# Designing an antibody Fv against a DUF2190 family protein

The target is an archaeal DUF2190 family protein: MPNRTIVLKGTGIRKERVGLGAITPGELVSINSSDQYIRHAVAQGNARKIFVVEDDLQGNDIDDDYITLNQVQANVMHSGEEVYAWLAILENVAIGAALVSAGNGQLQAYVAPVSAEGSPLYTETHDSNVIVAYALEAVDLSTSGTAKSRIEVEIA

The starting Fv, numbered sequentially along its heavy (H:) and light (L:) chains: VH: EVQLVESGGGLVQPGGSLRLSCAASGFTDKKYVMHWVRQAPGKGLEWVASINVQSGNAYYADSVKGRFTISADTSKNTAYLQMNSLRAEDTAVYYCARTGKKRSPDYELEFDYWGQGTLVTVSS VL: DIQMTQSPSSLSASVGDRVTITCRASQDIYNGLAWYQQKPGKAPKLLIYSADKLESGVPSRFSGSRSGTDFTLTISSLQPEDFATYYCQQAAYNTPYITFGQGTKVEIK

Structure prediction before any mutation:
Amino acid sequence: MPNRTIVLKGTGIRKERVGLGAITPGELVSINSSDQYIRHAVAQGNARKIFVVEDDLQGNDIDDDYITLNQVQANVMHSGEEVYAWLAILENVAIGAALVSAGNGQLQAYVAPVSAEGSPLYTETHDSNVIVAYALEAVDLSTSGTAKSRIEVEIA
Amino acid sequence: EVQLVESGGGLVQPGGSLRLSCAASGFTDKKYVMHWVRQAPGKGLEWVASINVQSGNAYYADSVKGRFTISADTSKNTAYLQMNSLRAEDTAVYYCARTGKKRSPDYELEFDYWGQGTLVTVSS
Amino acid sequence: DIQMTQSPSSLSASVGDRVTITCRASQDIYNGLAWYQQKPGKAPKLLIYSADKLESGVPSRFSGSRSGTDFTLTISSLQPEDFATYYCQQAAYNTPYITFGQGTKVEIK
Repeated sequence: MPNRTIVLKGTGIRKERVGLGAITPGELVSINSSDQYIRHAVAQGNARKIFVVEDDLQGNDIDDDYITLNQVQANVMHSGEEVYAWLAILENVAIGAALVSAGNGQLQAYVAPVSAEGSPLYTETHDSNVIVAYALEAVDLSTSGTAKSRIEVEIA
Repeated sequence: EVQLVESGGGLVQPGGSLRLSCAASGFTDKKYVMHWVRQAPGKGLEWVASINVQSGNAYYADSVKGRFTISADTSKNTAYLQMNSLRAEDTAVYYCARTGKKRSPDYELEFDYWGQGTLVTVSS
Repeated sequence: DIQMTQSPSSLSASVGDRVTITCRASQDIYNGLAWYQQKPGKAPKLLIYSADKLESGVPSRFSGSRSGTDFTLTISSLQPEDFATYYCQQAAYNTPYITFGQGTKVEIK
């Protein structure tokens, strides 16, 4: 049965802010210097686990977007809670894959940094700050062109 | 079938006031942002103000802040621009324009529909 | 504020020519840029959104591209109806302020 809500397990902390730009339920957001929600913009950057949720009090579902300058409903999610988040196009993730911001409000597979010699860097502290969630299901968009999909994830 | 029609333009003296209207018809969506954009004779486009008609949140260009007020009446599908303390440099054709539903995850504020424009002339 | 520097301010071209117009943003706006065409006495018309997406009903000879903060509108083979003024518009995801380029007038040679 397809999911009909963004928060799958847990409650999070609901917050409302004016949003800039169009934002789709299930997108990852950050807070700008004017205390407004924007889609998280930095691929593999530090992220609070804030996900936009459906505006159910207005009768909207997860496929009803917010447009710029709407009051946006979002939840601050806790570790272990479960979210129906957006996966970026062309991603191929397995169950348990670590996911980070794709830089457009969607998630992508984590790619460990490498040294100048090409060896993986020891970045455990950095990884804990950038990893947003872990995949609870496998999703393969690698041959789907511009199709995108939500994915069930557990918040890191 | 979708239309934006401006009205209320005219000749006004400096320091005067004028109220522009933008009537929308043929739209099925209730969520949109309405904008006013002006174009002085022989010049380029200048954004003036925007309002989210659902939330009422509004933003203004610095050149008009404190003098102009954008508003919307959703029951009439009409947006307004109240222009006070008018100056000669406010002389322009005023267009209303609209941003509707998100078309791409990356694009924020394209203006997909425009009205025909109404001329405001501020001169003594 | 984000400034858009559009160039050239005007150009002369013949039917069939390939025409390019550029806009440079003063800071990163990602893909948040639109292109408009305006004919004399008419309202602007949306051509390109999200830097490179073609609006419905716009001929495929129009295309847009982005390289960092540099954005380009291309007309691959200029037609008589394409003589007009073109504007870019920033629609950055992180500011409510909207800015247009200065415009580029495309004239018959």

All structures and changes in binding here are predictions, not measurements.

## Variant 1

With H:K102P, H:L109N and L:Y93W, predicted affinity improves over the starting design, making this the incumbent. L:Trp93 keeps the tyrosine's contact with target Ala41, reaches Arg39 and forms a backbone-to-backbone hydrogen bond with Gly21. H:Pro102 stays against target Ala22 but loses the lysine's hydrogen bond to Thr24, while H:Asn109 only grazes target Thr68, where leucine packed. The larger indole may outweigh those losses, though the substitutions are not tested separately.

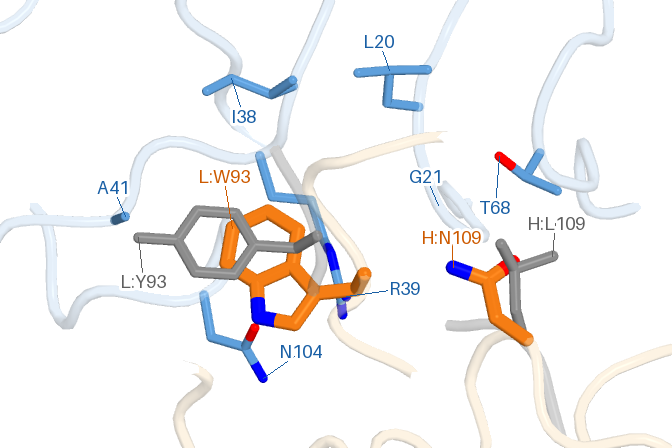
L:Y93W and H:L109N, with old side chains gray, new ones orange, and target residues, including Gly21, Arg39, Ala41 and Thr68, blue. The close-ups each come from a single predicted structure, whose polar contacts are dashed; the text goes by what most predictions agree on, which may be fewer bonds.

## Variant 2

Next to the incumbent, the H:N52Q, H:S55Q variant is predicted to bind far worse. In CDR-H2, H:Asn52 and H:Ser55 hydrogen-bond to the target backbone at Thr68 and Leu69, respectively. With the glutamines, no reliable binding mode emerges. Backbone partners have little freedom to move, so longer side chains may overshoot them.

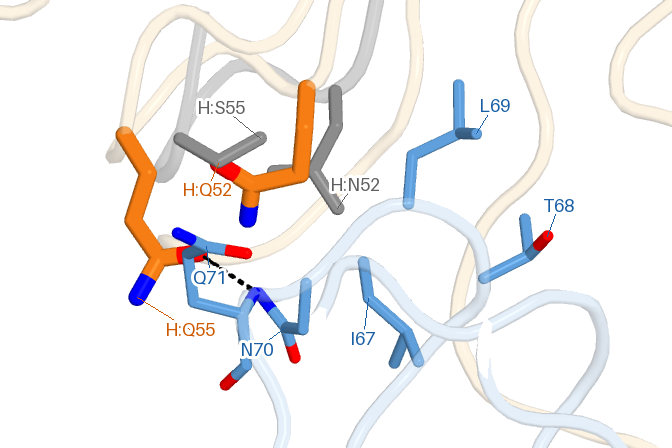
H:N52Q and H:S55Q beside target Ile67 through Gln71.

## Variant 3

For H:Y32F, H:N57F and H:Y59K, the predicted call is reduced binding. H:Phe57 trades the asparagine's hydrogen bond to the target Leu69 backbone for packing against Val18 and Gln71. H:Lys59 still meets target Leu69 but lacks the tyrosine's bond to Gln36, and L:Trp93 loses its bond to target Gly21. Either ring at H:32 just brushes target Ile67. The new packing apparently cannot repay the lost hydrogen bonds.

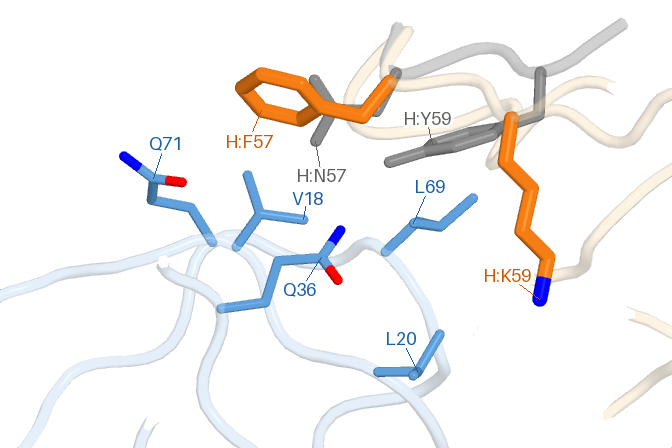
H:N57F and H:Y59K near target Val18, Gln36, Leu69 and Gln71.

## Variant 4

If the binder takes on H:S55Y and H:N57I, its engagement is expected to be severely impaired. Both original residues hydrogen-bond to the backbone of target Leu69. The variant cannot be placed with confidence, but a bulky ring and a branched hydrocarbon are plausibly poor stand-ins for short polar groups.

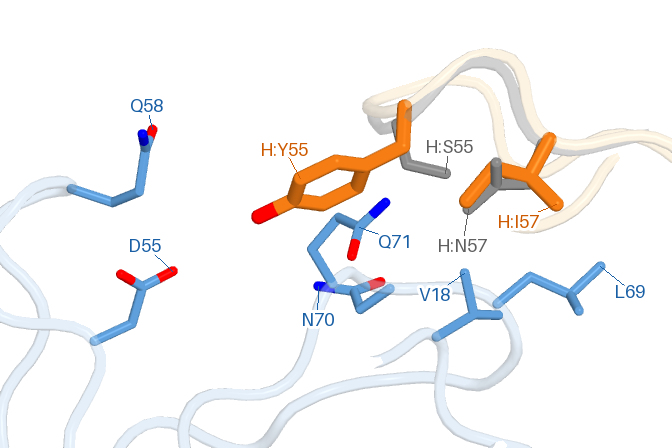
H:S55Y and H:N57I with target Val18, Leu69, Asn70 and Gln71.

## Variant 5

Carrying H:S55N and H:N57V, the binder is predicted to bind far worse than the incumbent. These smaller replacements disturb the same partners of target Leu69, and again no trustworthy complex results. Valine's side chain cannot hydrogen-bond, which suggests that chemistry matters here as well as bulk.

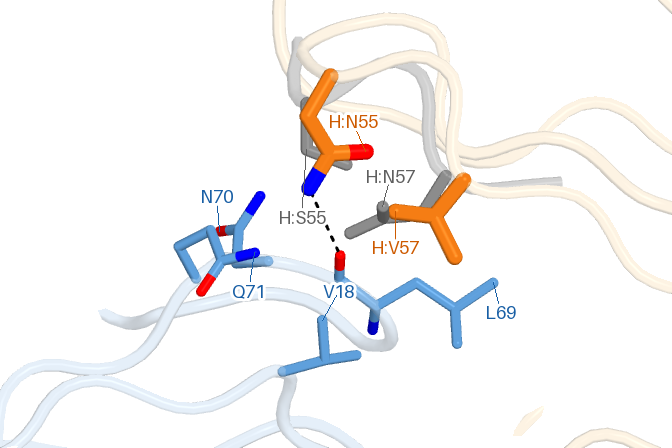
H:S55N and H:N57V near target Val18 and Leu69 through Gln71.

## Variant 6

With H:V33Y, H:N57Y and H:K101R, predicted affinity falls far below the incumbent's. Beforehand, H:Val33 skims target Ile67 and Thr68, H:Asn57 bonds to the target Leu69 backbone, and H:Lys101 has no lasting contact. The variant's placement is uncertain. Losing the asparagine is a likely cause, though crowding by H:Tyr33 could contribute.

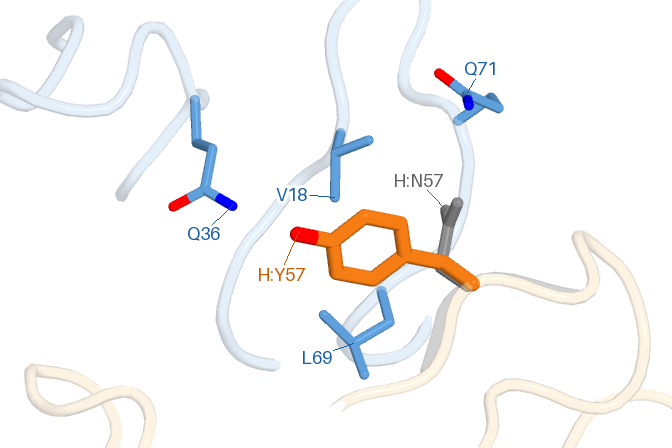
H:N57Y, laid onto the earlier design's pose, near target Val18, Gln36, Leu69 and Gln71.

## Variant 7

Compared with the incumbent, the H:K101R, H:N109Q variant binds worse in the prediction. Neither lysine nor arginine at H:101 engages the target steadily, and either amide at H:109 makes only glancing contact with target Thr68. The contacts do not explain this loss.

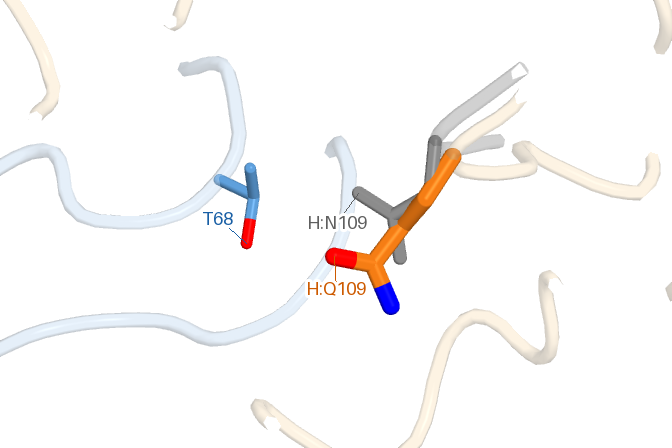
H:N109Q beside target Thr68.

## Variant 8

The predicted call on H:S55D with H:Y59M is enhanced binding, so both carry forward. In place of serine's bond to the target Leu69 backbone, H:Asp55 hydrogen-bonds to target Asn70 and the Gln71 backbone and lies against both residues. A short carboxylate is a good acceptor for amide NH groups, which may explain the fit.

H:Met59 gives up the tyrosine's bond to target Gln36 and only brushes Leu20, Thr68 and Leu69. Elsewhere, H:Val33 settles against target Ile67 and Thr68, and H:Asn52 against target Asn70, while L:Trp93 loses its bond to target Gly21. Neither substitution can take sole credit.

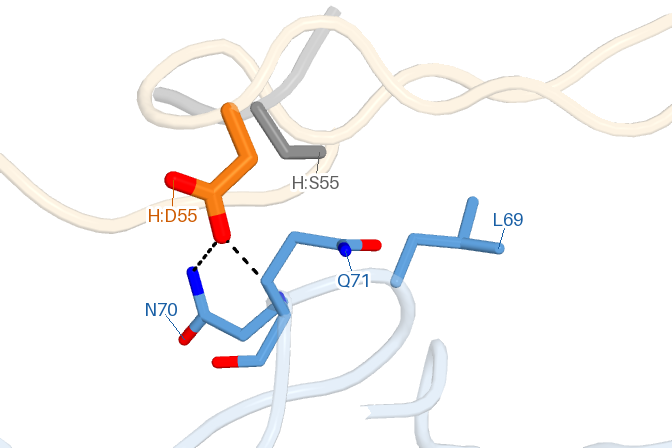
H:S55D beside target Leu69, Asn70 and Gln71.

## Variant 9

If the binder adopts H:D55L and H:Y107S, its modelled engagement is greatly impaired. Leucine is close to aspartate in shape but cannot make its hydrogen bonds to target Asn70 and Gln71, and serine removes the ring that H:Tyr107 rests on target Ala22. With no dependable structure for the variant, either loss could be responsible.

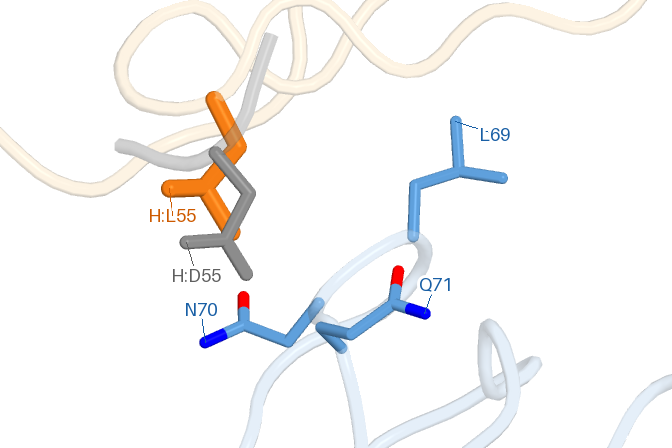
H:D55L with target Leu69, Asn70 and Gln71.

## Variant 10

Carrying H:D55G and H:A58M, the binder is expected to bind worse than the incumbent. H:Gly55 keeps none of the aspartate's contacts, and H:Met58 stays as marginal to target Leu69 as the alanine. H:Gln54 also loses its hydrogen bond to target Asn70, and H:Lys31 its packing against target Ile67. A more flexible CDR-H2 may be loosening the surrounding interface.

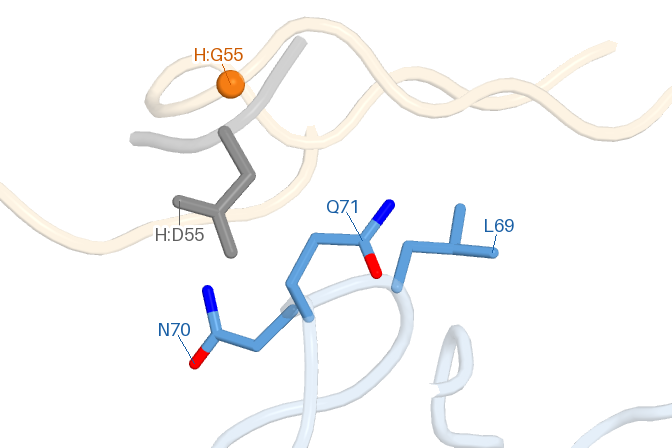
H:D55G near target Leu69, Asn70 and Gln71.

## Variant 11

With H:R103P and H:E108D, predicted affinity rises, and this variant becomes the incumbent. Neither original CDR-H3 residue touches the target consistently. Now H:Pro103 sits against target Asp65 and Ile67, while H:Asp108 meets target Gly21 and hydrogen-bonds to Thr68.

The H:Pro105 backbone regains a bond to target Arg39 seen in the starting design. In exchange, H:Tyr107 leaves target Ala22, and H:Asn109 loses a bond it had acquired to target Thr68. Proline may shape the loop while the shorter acid positions its carboxylate better.

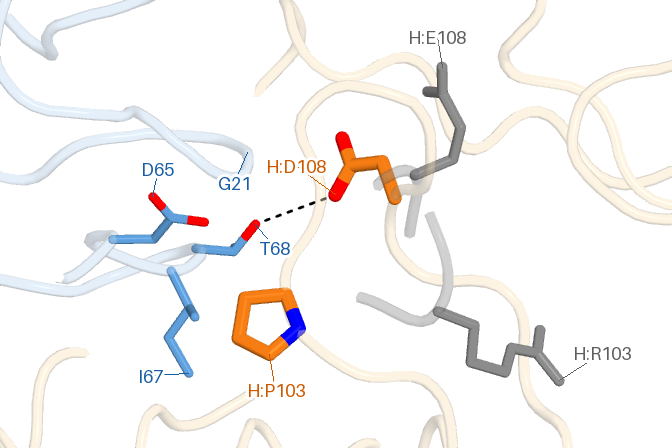
H:R103P and H:E108D near target Gly21, Asp65, Ile67 and Thr68, with the old binder laid onto the new pose.

## Variant 12

The H:P105S, L:Y30D variant is predicted to bind about as well as the incumbent, which stays in place. H:Ser105 loses proline's packing against target Arg39 but keeps the hydrogen bond, which uses the binder's backbone. L:Asp30 drops the tyrosine's contact with target Ala41, while H:Asp55 recovers packing against target Gln71. The lost contacts seem either minor or compensated.

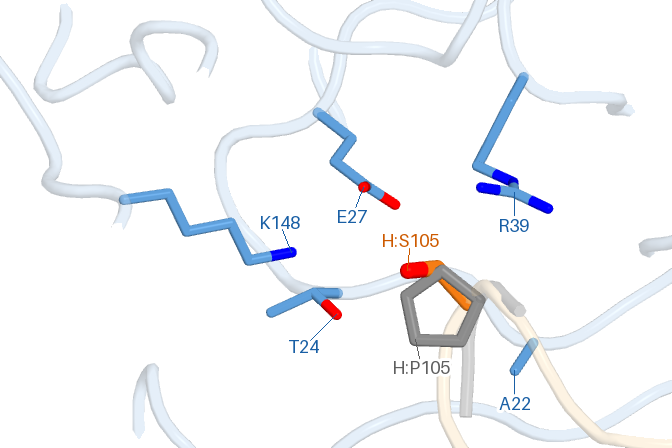
H:P105S among target Ala22, Thr24, Glu27, Arg39 and Lys148.

## Variant 13

For H:S50N with H:D55R, the prediction is sharply reduced binding. H:Arg55 leans on target Gln71 without any of the aspartate's hydrogen bonds, and target Asn70 also loses its contacts with H:Asn52 and H:Gln54. H:Asn50 grazes target Leu69, as the serine did, and also Thr68. A long cation that donates hydrogen bonds probably fits poorly where a compact acceptor sat.

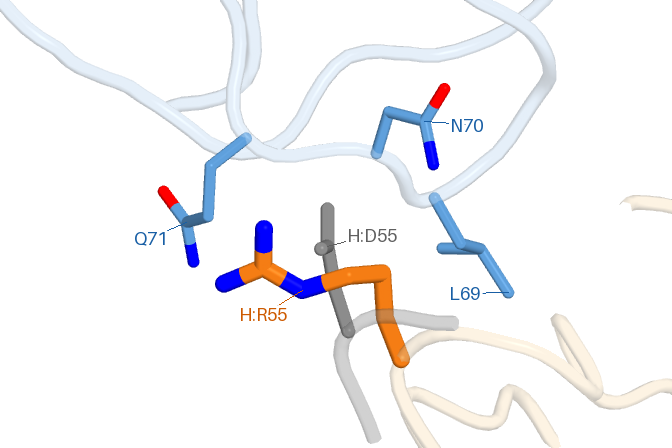
H:D55R beside target Leu69, Asn70 and Gln71.

## Variant 14

If the binder takes on H:D108N and L:W93Y, its engagement is predicted to weaken. H:Asn108 loses the aspartate's contacts with target Gly21 and Thr68 despite its similar size, hinting that the carboxylate matters. L:Tyr93 holds target Arg39 but not Ala41, whereas tryptophan spans both. The two effects cannot be separated.

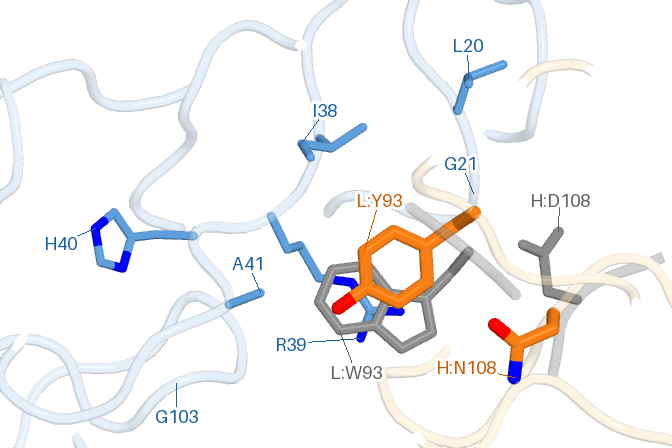
L:W93Y and H:D108N near target Gly21, Arg39 and Ala41.

## Variant 15

Carrying H:Q54Y and H:N57S, the binder is computed to bind far worse than the incumbent. H:Gln54 normally hydrogen-bonds to target Asn70, while H:Asn57 nestles against target Val18 and Leu69 and bonds to the latter's backbone. No convincing complex is found for the variant. Serine may be too short to replace the asparagine, and tyrosine too bulky to replace the glutamine.

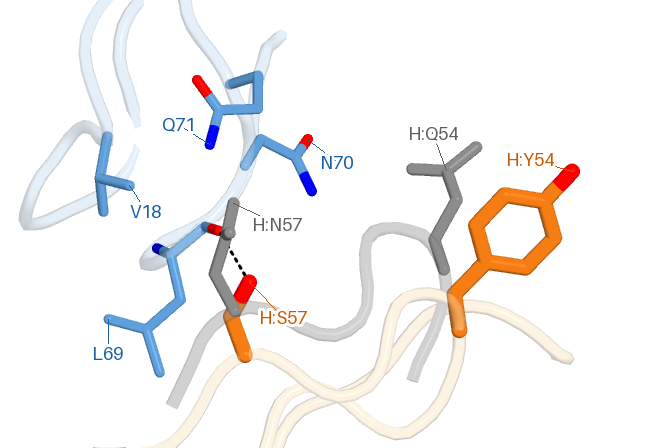
H:N57S and H:Q54Y with target Val18, Leu69, Asn70 and Gln71.

## What the predictions favor

The best design is variant 11, which combines H:S55D, H:Y59M, H:K102P, H:R103P, H:E108D, H:L109N and L:Y93W. It is predicted to bind far better than the start, with moderate confidence in the modelled interface.

Its sequence: VH: EVQLVESGGGLVQPGGSLRLSCAASGFTDKKYVMHWVRQAPGKGLEWVASINVQDGNAMYADSVKGRFTISADTSKNTAYLQMNSLRAEDTAVYYCARTGKPPSPDYDNEFDYWGQGTLVTVSS VL: DIQMTQSPSSLSASVGDRVTITCRASQDIYNGLAWYQQKPGKAPKLLIYSADKLESGVPSRFSGSRSGTDFTLTISSLQPEDFATYYCQQAAWNTPYITFGQGTKVEIK

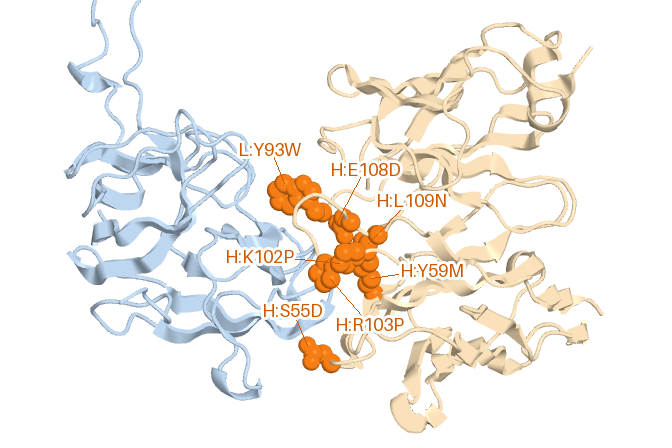
The final complex, with the target pale blue, the binder pale orange, and side chains that differ from the start as orange spheres.

The predictions favor a binder that follows the target from Asp65 to Gln71 and hydrogen-bonds to its backbone. CDR-H2 does much of this with closely fitted polar side chains: H:Asn52 to target Thr68, H:Asn57 to Leu69, H:Gln54 to Asn70, and H:Asp55 to Asn70 and Gln71. H:Lys31 bonds to the target Asp65 backbone, and H:Val33, H:Met59 and H:Pro103 add nonpolar packing along the same stretch.

Beyond that, they favor a short acid at H:108 for target Gly21 and Thr68, and a broad aromatic at L:93 across target Arg39 and Ala41. L:Pro96 covers target Leu20, while H:105 and L:30 appear tolerant of change.

They disfavor replacing H:Asn57, since every variant that does so fares worse, and putting bulky, hydrophobic or positive residues, or glycine, at H:55. Even conservative changes in length or charge look risky at the side chains that hydrogen-bond to the target backbone. Because every variant carries several substitutions, these preferences at individual positions remain inferences.